The target is subunit IIB of a PTS sugar transporter from Arcanobacterium, or possibly one domain of it: MKILAVCGMGIGTSIILKMNIDSALTELNIDADTEASDISAARGAAATADLVLTSEELVEQLGEVGTPIEVINDFTDIEEIKSAISRHF

The starting binder is a nanobody, numbered sequentially rather than by an antibody scheme: EVQLVESGGGLVQAGGFLRLSCELRGSTAPNYIDAWFRQAPGKEREFVAGMDFEGRPLEFVKGRFTISRDNAKSTVYLQMSSLKPEDTAIYFCARLDYYTTGGRITVKPYWGRGTQVTVSS

Predicted complex (target, then binder):
């Protein structure tokens, strides 16, 4: 099970989202791997992921991928992230 | 190895301010994020503020909290103002080393022991 975090602007933003996903998985007691990616690598990385979490701005840039996408509005909101993950488990 | 030591926590009245410090000892990778997280009872750690290795703050926390760094002292600061009771938590500093391989990002976090901040009403 792999979750892909994609953020548009800063590598720091992607790192924070990845860490918050890890926290959310811990709170949900779900065993999954989390990978962070910039937008340029995201389409390829999405092909091996089971879920993509990204921002609204980036969903259009990703285009159509075969993997489910959840939009996160506040990357620091663990409860939002948990809700998004729970919809796919 | 790497050691982070937080200080400056304590008890403060609502509306007050506090400055936390985090001294880094040891060597880390050339690419990193300096960050503050906090953990209230019964919750996981949550991100508070961060700054990349070039000194640019991450755009998640505005207004009440400001992150800064003094490279000569290897120290990262969190200036907290207009404190509220819901800010009560253990505050941890972290150095988040990272590298990329083929667009994938790998993170190795180093954590401090934490400093308690208690905001009374």
């Amino acid at each position: 099970m792999k979750i892909l975090a994609v953020c548009g602007m800063g590598i720091g933003t992607s790192i924070i989202l990845k860490m918050n996903i890890d926290s959310a998985l811990t709170e949900l007691n779900i065993d999954a791997d989390t990978e962070a990616s910039d937008i340029s690598a995201a389409r390829g990385a999405a092909a091996t992921a089971d879920l993509v979490l990204t921002s609204e701005e980036l969903v259009e840039q990703l285009g159509e991928v075969g993997t489910p996408i959840e939009v996160i509005n506040d990357f620091t909101d663990i409860e939002e992230i948990k809700s998004a993950i729970s919809r796919h488990f | 190895e790497v050691q982070l030591v937080e200080s400056g926590g304590g008890l403060v009245q609502a509306g007050g301010f506090l400055r936390l410090s985090c001294e880094l000892r040891g060597s880390t990778a050339p690419n990193y994020i300096d960050a503050w997280f906090r953990q209230a009872p019964g919750k996981e750690r949550e991100f508070v503020a961060g700054m990349d290795f070039e000194g640019r703050p991450l755009e998640f926390v505005k207004g009440r909290f400001t992150i800064s760094r003094d490279n000569a002292k290897s120290t990262v600061y969190l200036q907290m103002s207009s404190l509220k009771p819901e800010d009560t938590a253990i505050y941890f500093c972290a150095r988040l080393d990272y590298y990329t391989t083929g667009g994938r990002i790998t993170v190795k976090p180093y954590w401090g022991r934490g400093t308690q901040v208690t905001v009374s009403s």

The site centres on a target helix that exposes I11, I15, I16 and M19, flanked by the E35–S37 strand and the loop bearing F75 and T76. The binder's CDR3 meets both helix and strand, while framework residues F37, F47 and W111 cover M19 and I16. All structures and binding effects here are computed, not measured, and may be mistaken. Each trial modifies the template, the best design so far, and its replacements are kept only if they improve on it.

Trial 1 makes L96→Q and G102→L in CDR3, and predicted binding is weaker. Q96 still touches target M19 and adds I15, while position 102 only grazes A41, as before. A polar amide probably suits these greasy neighbours less well than leucine.

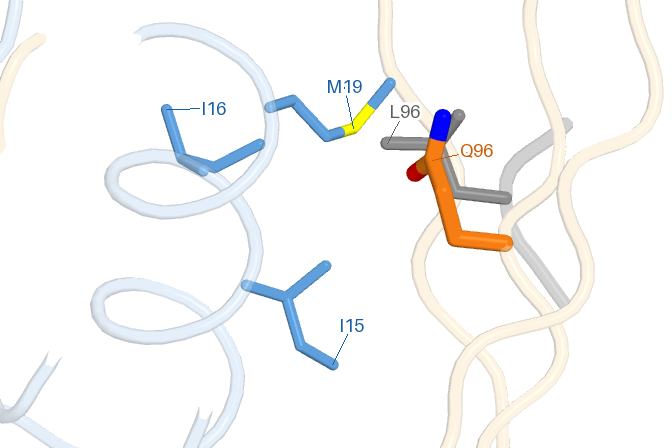
L96→Q beside target I15, I16 and M19, with the old side chain gray, the new one orange and the target blue. Each close-up shows one of several predicted models, with close polar atoms joined by dashes; the text counts only contacts that most of the models share.

Trial 2 combines L96→I and G103→W in CDR3, and computed binding hardly moves. Isoleucine preserves the nonpolar contact with target M19. The tryptophan reaches target A45, but binder I105 loses its backbone hydrogen bond to A36, so gain and loss may cancel.

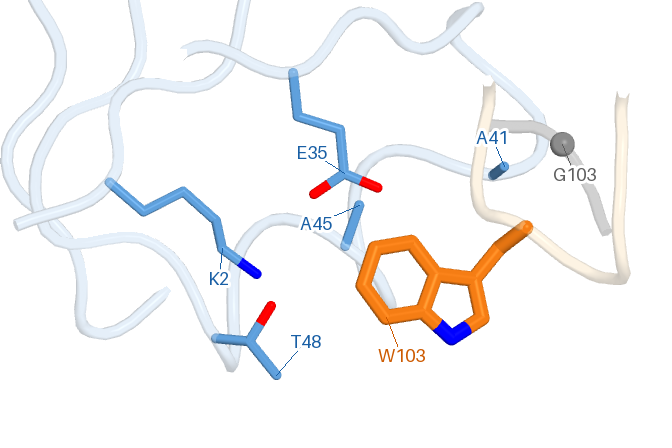
G103→W near target E35, A41 and A45.

With Y98→V and R104→V, both in CDR3, trial 3 is less likely to bind, by the model. V98 retains the tyrosine's partners, target I11 and I15. V104 still touches target E35 but cannot form the arginine's salt bridge. Either shortened side chain could be responsible.

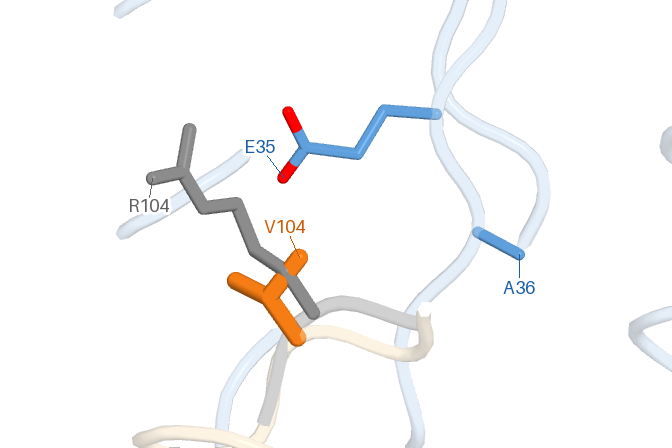
R104→V next to target E35 and A36.

Trial 4 introduces R104→E and P109→T in CDR3, and computed binding goes down. Position 104 loses target E35, position 109 loses its faint touch on M19, and the binder docks differently. Repulsion between the new glutamate and E35 is a plausible cause.

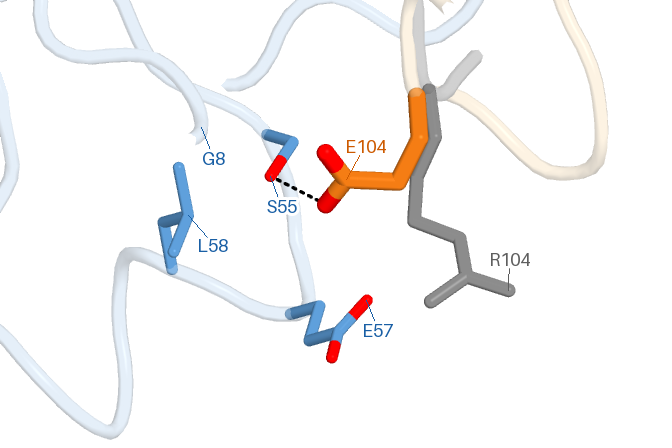
R104→E with the two binders superposed, near target G8, S55, E57 and L58.

Trial 5 pairs L96→I with R104→L, and predicted binding is stronger. I96 stays on target M19. L104 rests against E35, giving up the salt bridge but also removing a positive charge near target K2. Binder G103 gains a backbone hydrogen bond to D38, and V107 reaches K18. The loop may sit better along the strand, though neither replacement is tested alone. This design becomes the template.

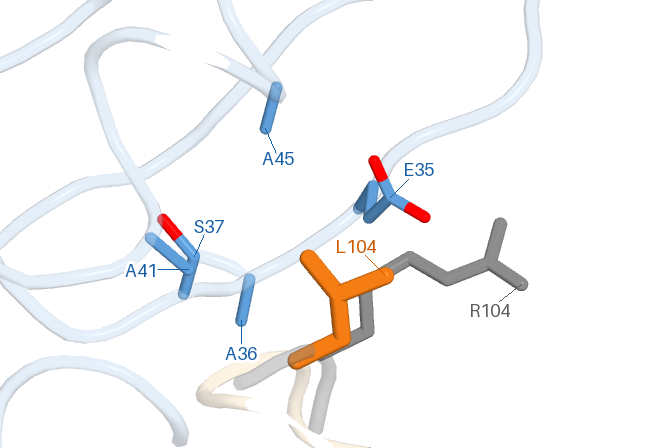
R104→L beside target E35, A36 and S37.

In trial 6, the CDR3 replacements I105→T and V107→T lower computed binding. T105 keeps target I11 and I15 but leaves A36 and S37, and T107 keeps I15 but leaves K18. The backbone bonds to A36 and D38 both vanish. Threonine is probably too polar, and at 105 too small, to hold the loop here.

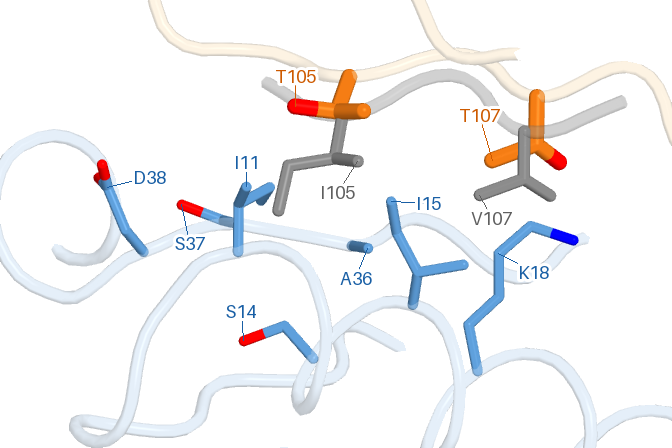
I105→T and V107→T among target I11, I15, K18, A36 and S37.

Trial 7 makes L58→I in CDR2 and P109→A in CDR3, leaving predicted binding about level. Position 58 keeps target G12 and exchanges I16 for T13, while alanine skims M19 as proline did. These mild nonpolar changes seem to be tolerated, and the template stays.

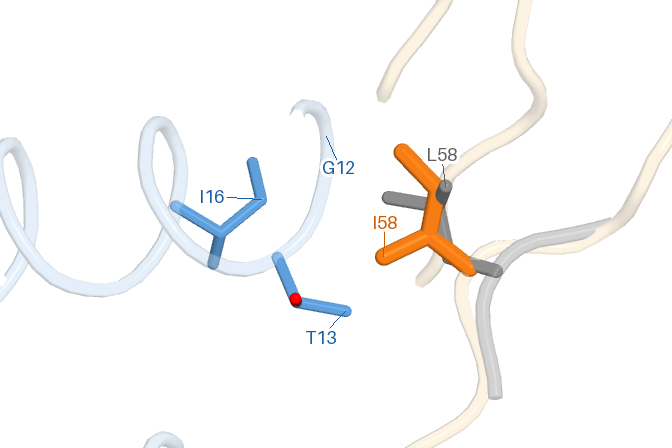
L58→I against target G12, T13 and I16.

Trial 8, with P57→K in CDR2 and Y99→I in CDR3, is about as likely to bind as the template, by the model. Neither position has a lasting contact with the target before or after, which probably explains the indifference.

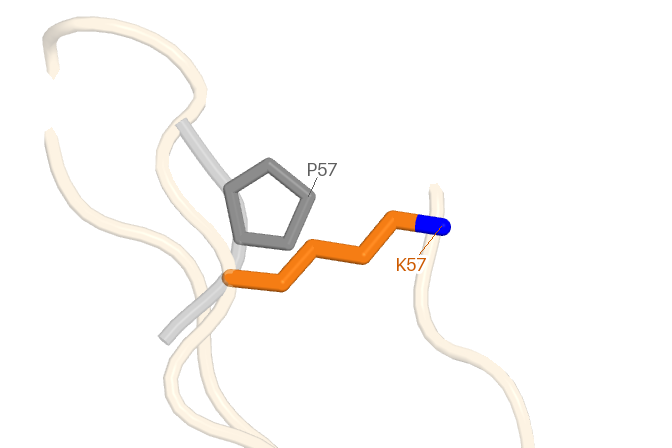
P57→K, with no target residue near enough to draw.

For G103→S and P109→V in CDR3, trial 9 gives weaker predicted binding. Valine makes fuller contact with target M19, but serine loses the glycine's backbone bond to D38. Binder L104 also leaves E35, I105 loses its bond to A36, and V107 leaves K18. The loop appears to loosen from the strand, perhaps because that arrangement relies on glycine's flexibility.

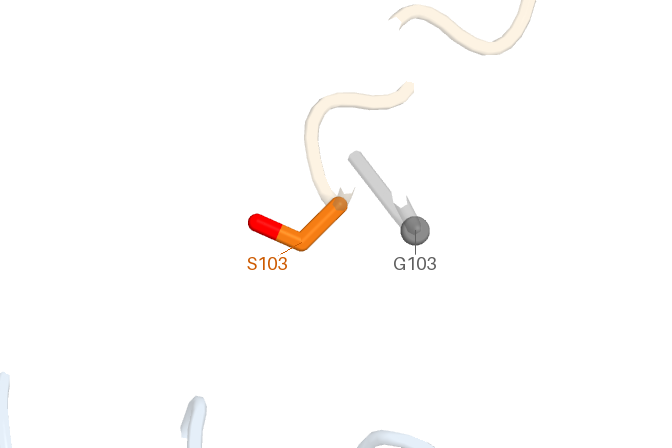
G103→S with the two binders superposed and no target residue close enough to draw.

Trial 10 brings Y98→R and K108→I into CDR3, and computed binding goes up. The arginine keeps the tyrosine's contacts with target I11 and I15 and adds a hydrogen bond to S14. Binder N31 and F53 now meet I11, I33 moves from G12 to I15, and L58 and E59 release I16 and M9. Position 108 has no stable contact either way, so the arginine, with its long stem and polar tip, is the likelier contributor. Both replacements enter the template.

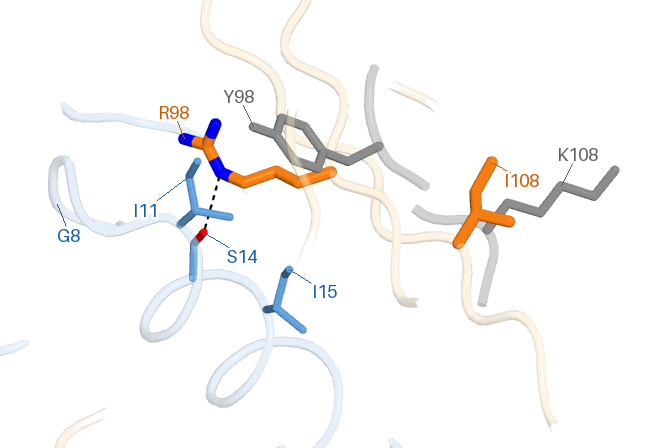
Y98→R and K108→I, with target G8, I11, S14 and I15.

Trial 11 combines F53→L in CDR2 with the reversal R98→Y, and the design is less likely to bind, by the model. Tyrosine still covers target I11 and I15, but the bond to S14 is gone. L53 loses the phenylalanine's contact with I11, and binder N31 loses I11 too. A new hydrogen bond from binder R45 to target S23 apparently does not compensate.

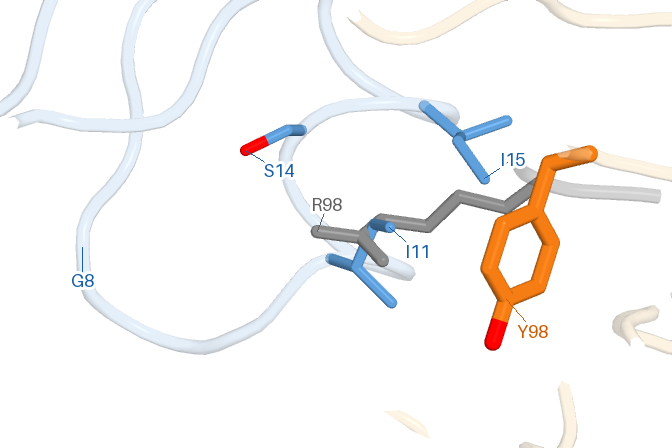
R98→Y beside target I11, S14 and I15.

Trial 12 places G103→H and P109→Y in CDR3, and computed binding drops sharply. In the template, G103 bonds to the backbone of target D38 and P109 brushes M19. The variant has no reliable docking arrangement, so crowding by the two rings is only a guess.

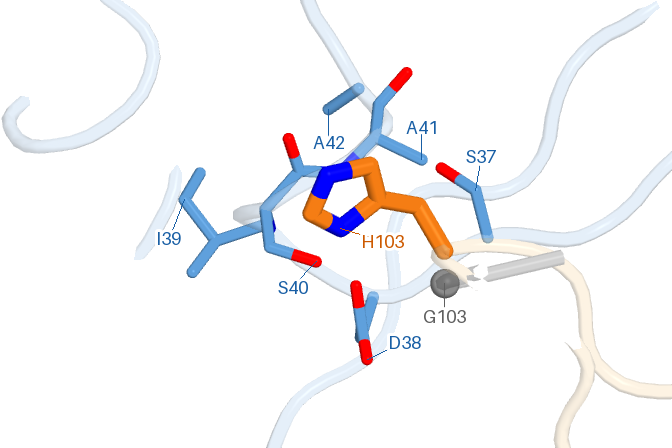
G103→H overlaid on the template's pose, near target S37, D38, S40 and A41.

With F53→V and L58→H in CDR2, trial 13 has much weaker predicted binding. V53 loses target I11, and the binder settles in another orientation, where H58 leaves G12 to touch M19 and hydrogen-bond to D22. Shrinking one nonpolar side chain and making the other polar may unseat CDR2 from the start of the helix.

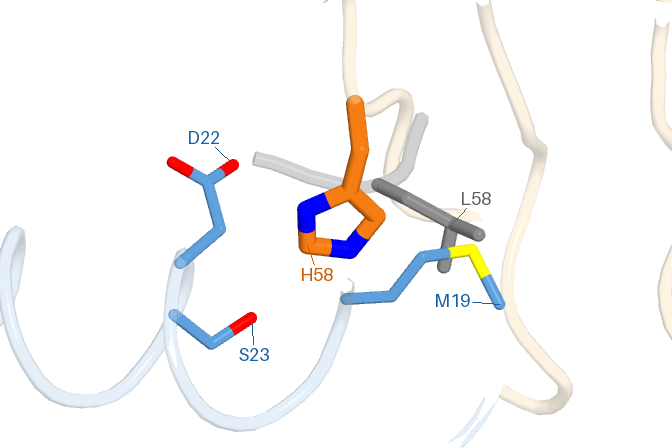
L58→H with the two binders superposed, near target M19, D22 and S23.

Trial 14 makes R98→H and G103→N in CDR3, and computed binding falls. Histidine keeps target I11 and I15 without the bond to S14, and binder N31 and F53 come off I11. N103 trades the D38 bond for one to S37 and touches A41, G44 and A45. These new contacts seem to be worth less than those they displace.

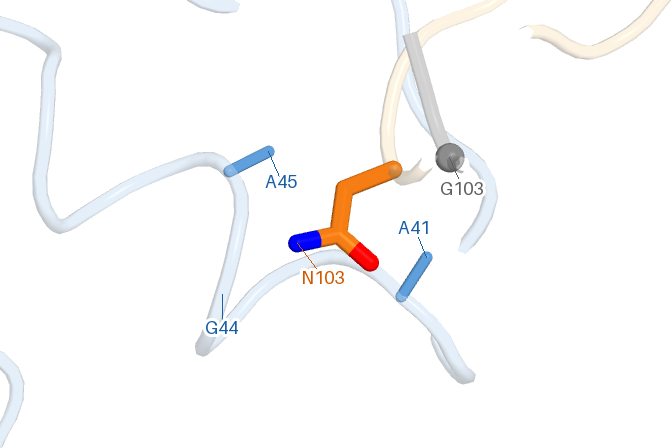
G103→N with the two binders superposed, beside target A41, G44 and A45.

Trial 15 joins I33→G in CDR1 to G103→L in CDR3, and the result is far less likely to bind, by the model. No trustworthy pose emerges. Glycine removes a side chain that lay on target I15, and leucine adds bulk where the backbone met D38. Either could be damaging.

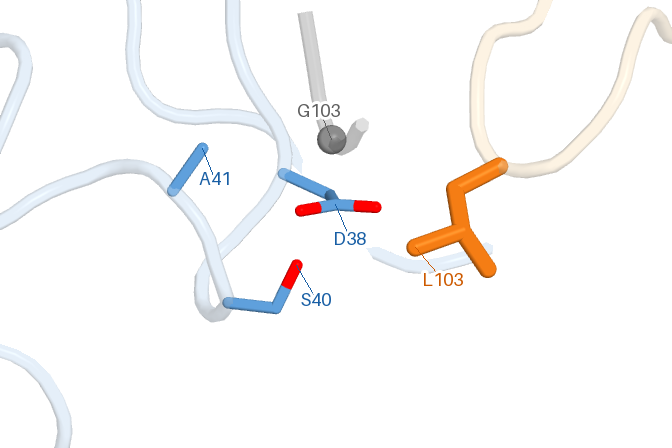
G103→L overlaid on the template's pose, near target D38, S40 and A41.

In trial 16, L58→V in CDR2 and I105→R in CDR3 greatly weaken predicted binding. The model cannot place this binder with confidence. In the template, L58 touches target G12, while I105 nestles against C7 and A36–D38 and bonds to the A36 backbone. A long, charged arginine probably fits that space poorly.

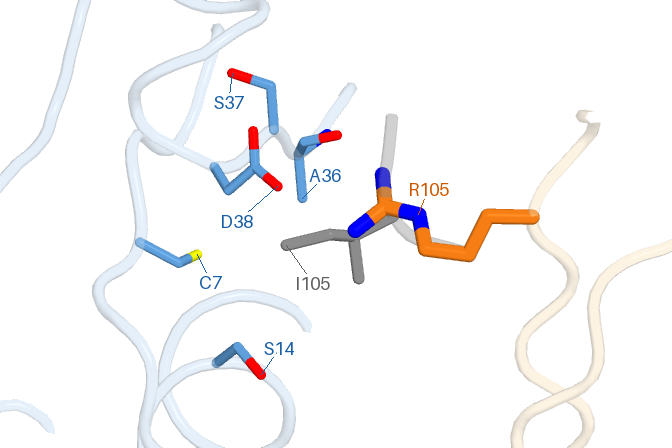
I105→R overlaid on the template's pose, among target C7, S14, A36, S37 and D38.

Trial 17 combines P57→K in CDR2 with R98→Y in CDR3, and computed binding goes down steeply. The binder changes pose: Y98 lies on target I16, away from I11, S14 and I15, and the previously uninvolved position 57 grazes M19. Since P57→K was tolerated in trial 8, losing the arginine is the likelier cause, although the contacts do not explain the size of the drop.

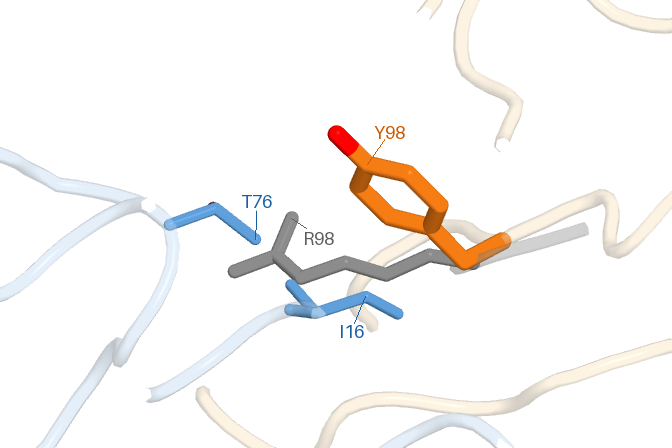
R98→Y with the two binders superposed, near target I16 and T76.

The best design overall is that of trial 10, carrying L96→I, Y98→R, R104→L and K108→I: EVQLVESGGGLVQAGGFLRLSCELRGSTAPNYIDAWFRQAPGKEREFVAGMDFEGRPLEFVKGRFTISRDNAKSTVYLQMSSLKPEDTAIYFCARIDRYTTGGLITVIPYWGRGTQVTVSS

Its predicted binding is much stronger than that of the starting nanobody, and its modelled interface is of moderate confidence.

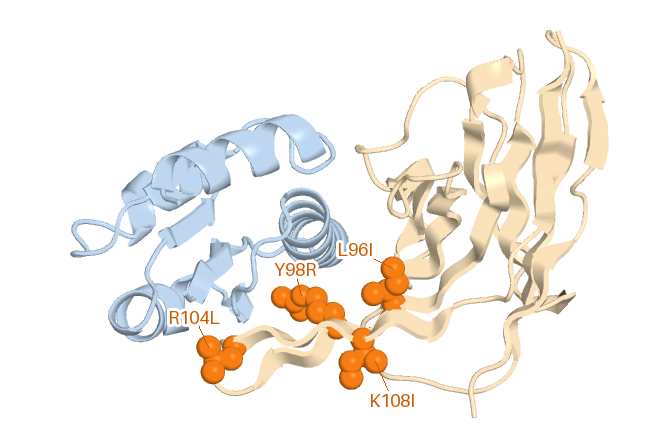
The final complex, with the target pale blue, the binder pale orange and the side chains that differ from the start as orange spheres.

The predictions favor a binder that covers this target's helix with nonpolar side chains and meets the neighbouring strand backbone to backbone. Binder I33, I96 and V107 lie on target I15, F53 on I11 and L58 on G12. The framework, never varied here, supplies F37 and W111 for M19, F47 for I16, and F60 for T13, F75 and T76. At position 98 the preferred residue is arginine, which lies across I11 and I15 while bonding to S14. Along the strand, the model favors glycine at 103 and isoleucine at 105, whose backbones bond to D38 and A36, with leucine between them. The starting salt bridge to E35 appears dispensable.

Because replacements came in pairs, the cautions are inferences. The predictions argue against polar or charged residues at 96, 105 and 107, an acid at 104 facing E35, smaller side chains at 33 and 53, histidine at 58, and any side chain at 103 once its backbone bond to D38 has formed.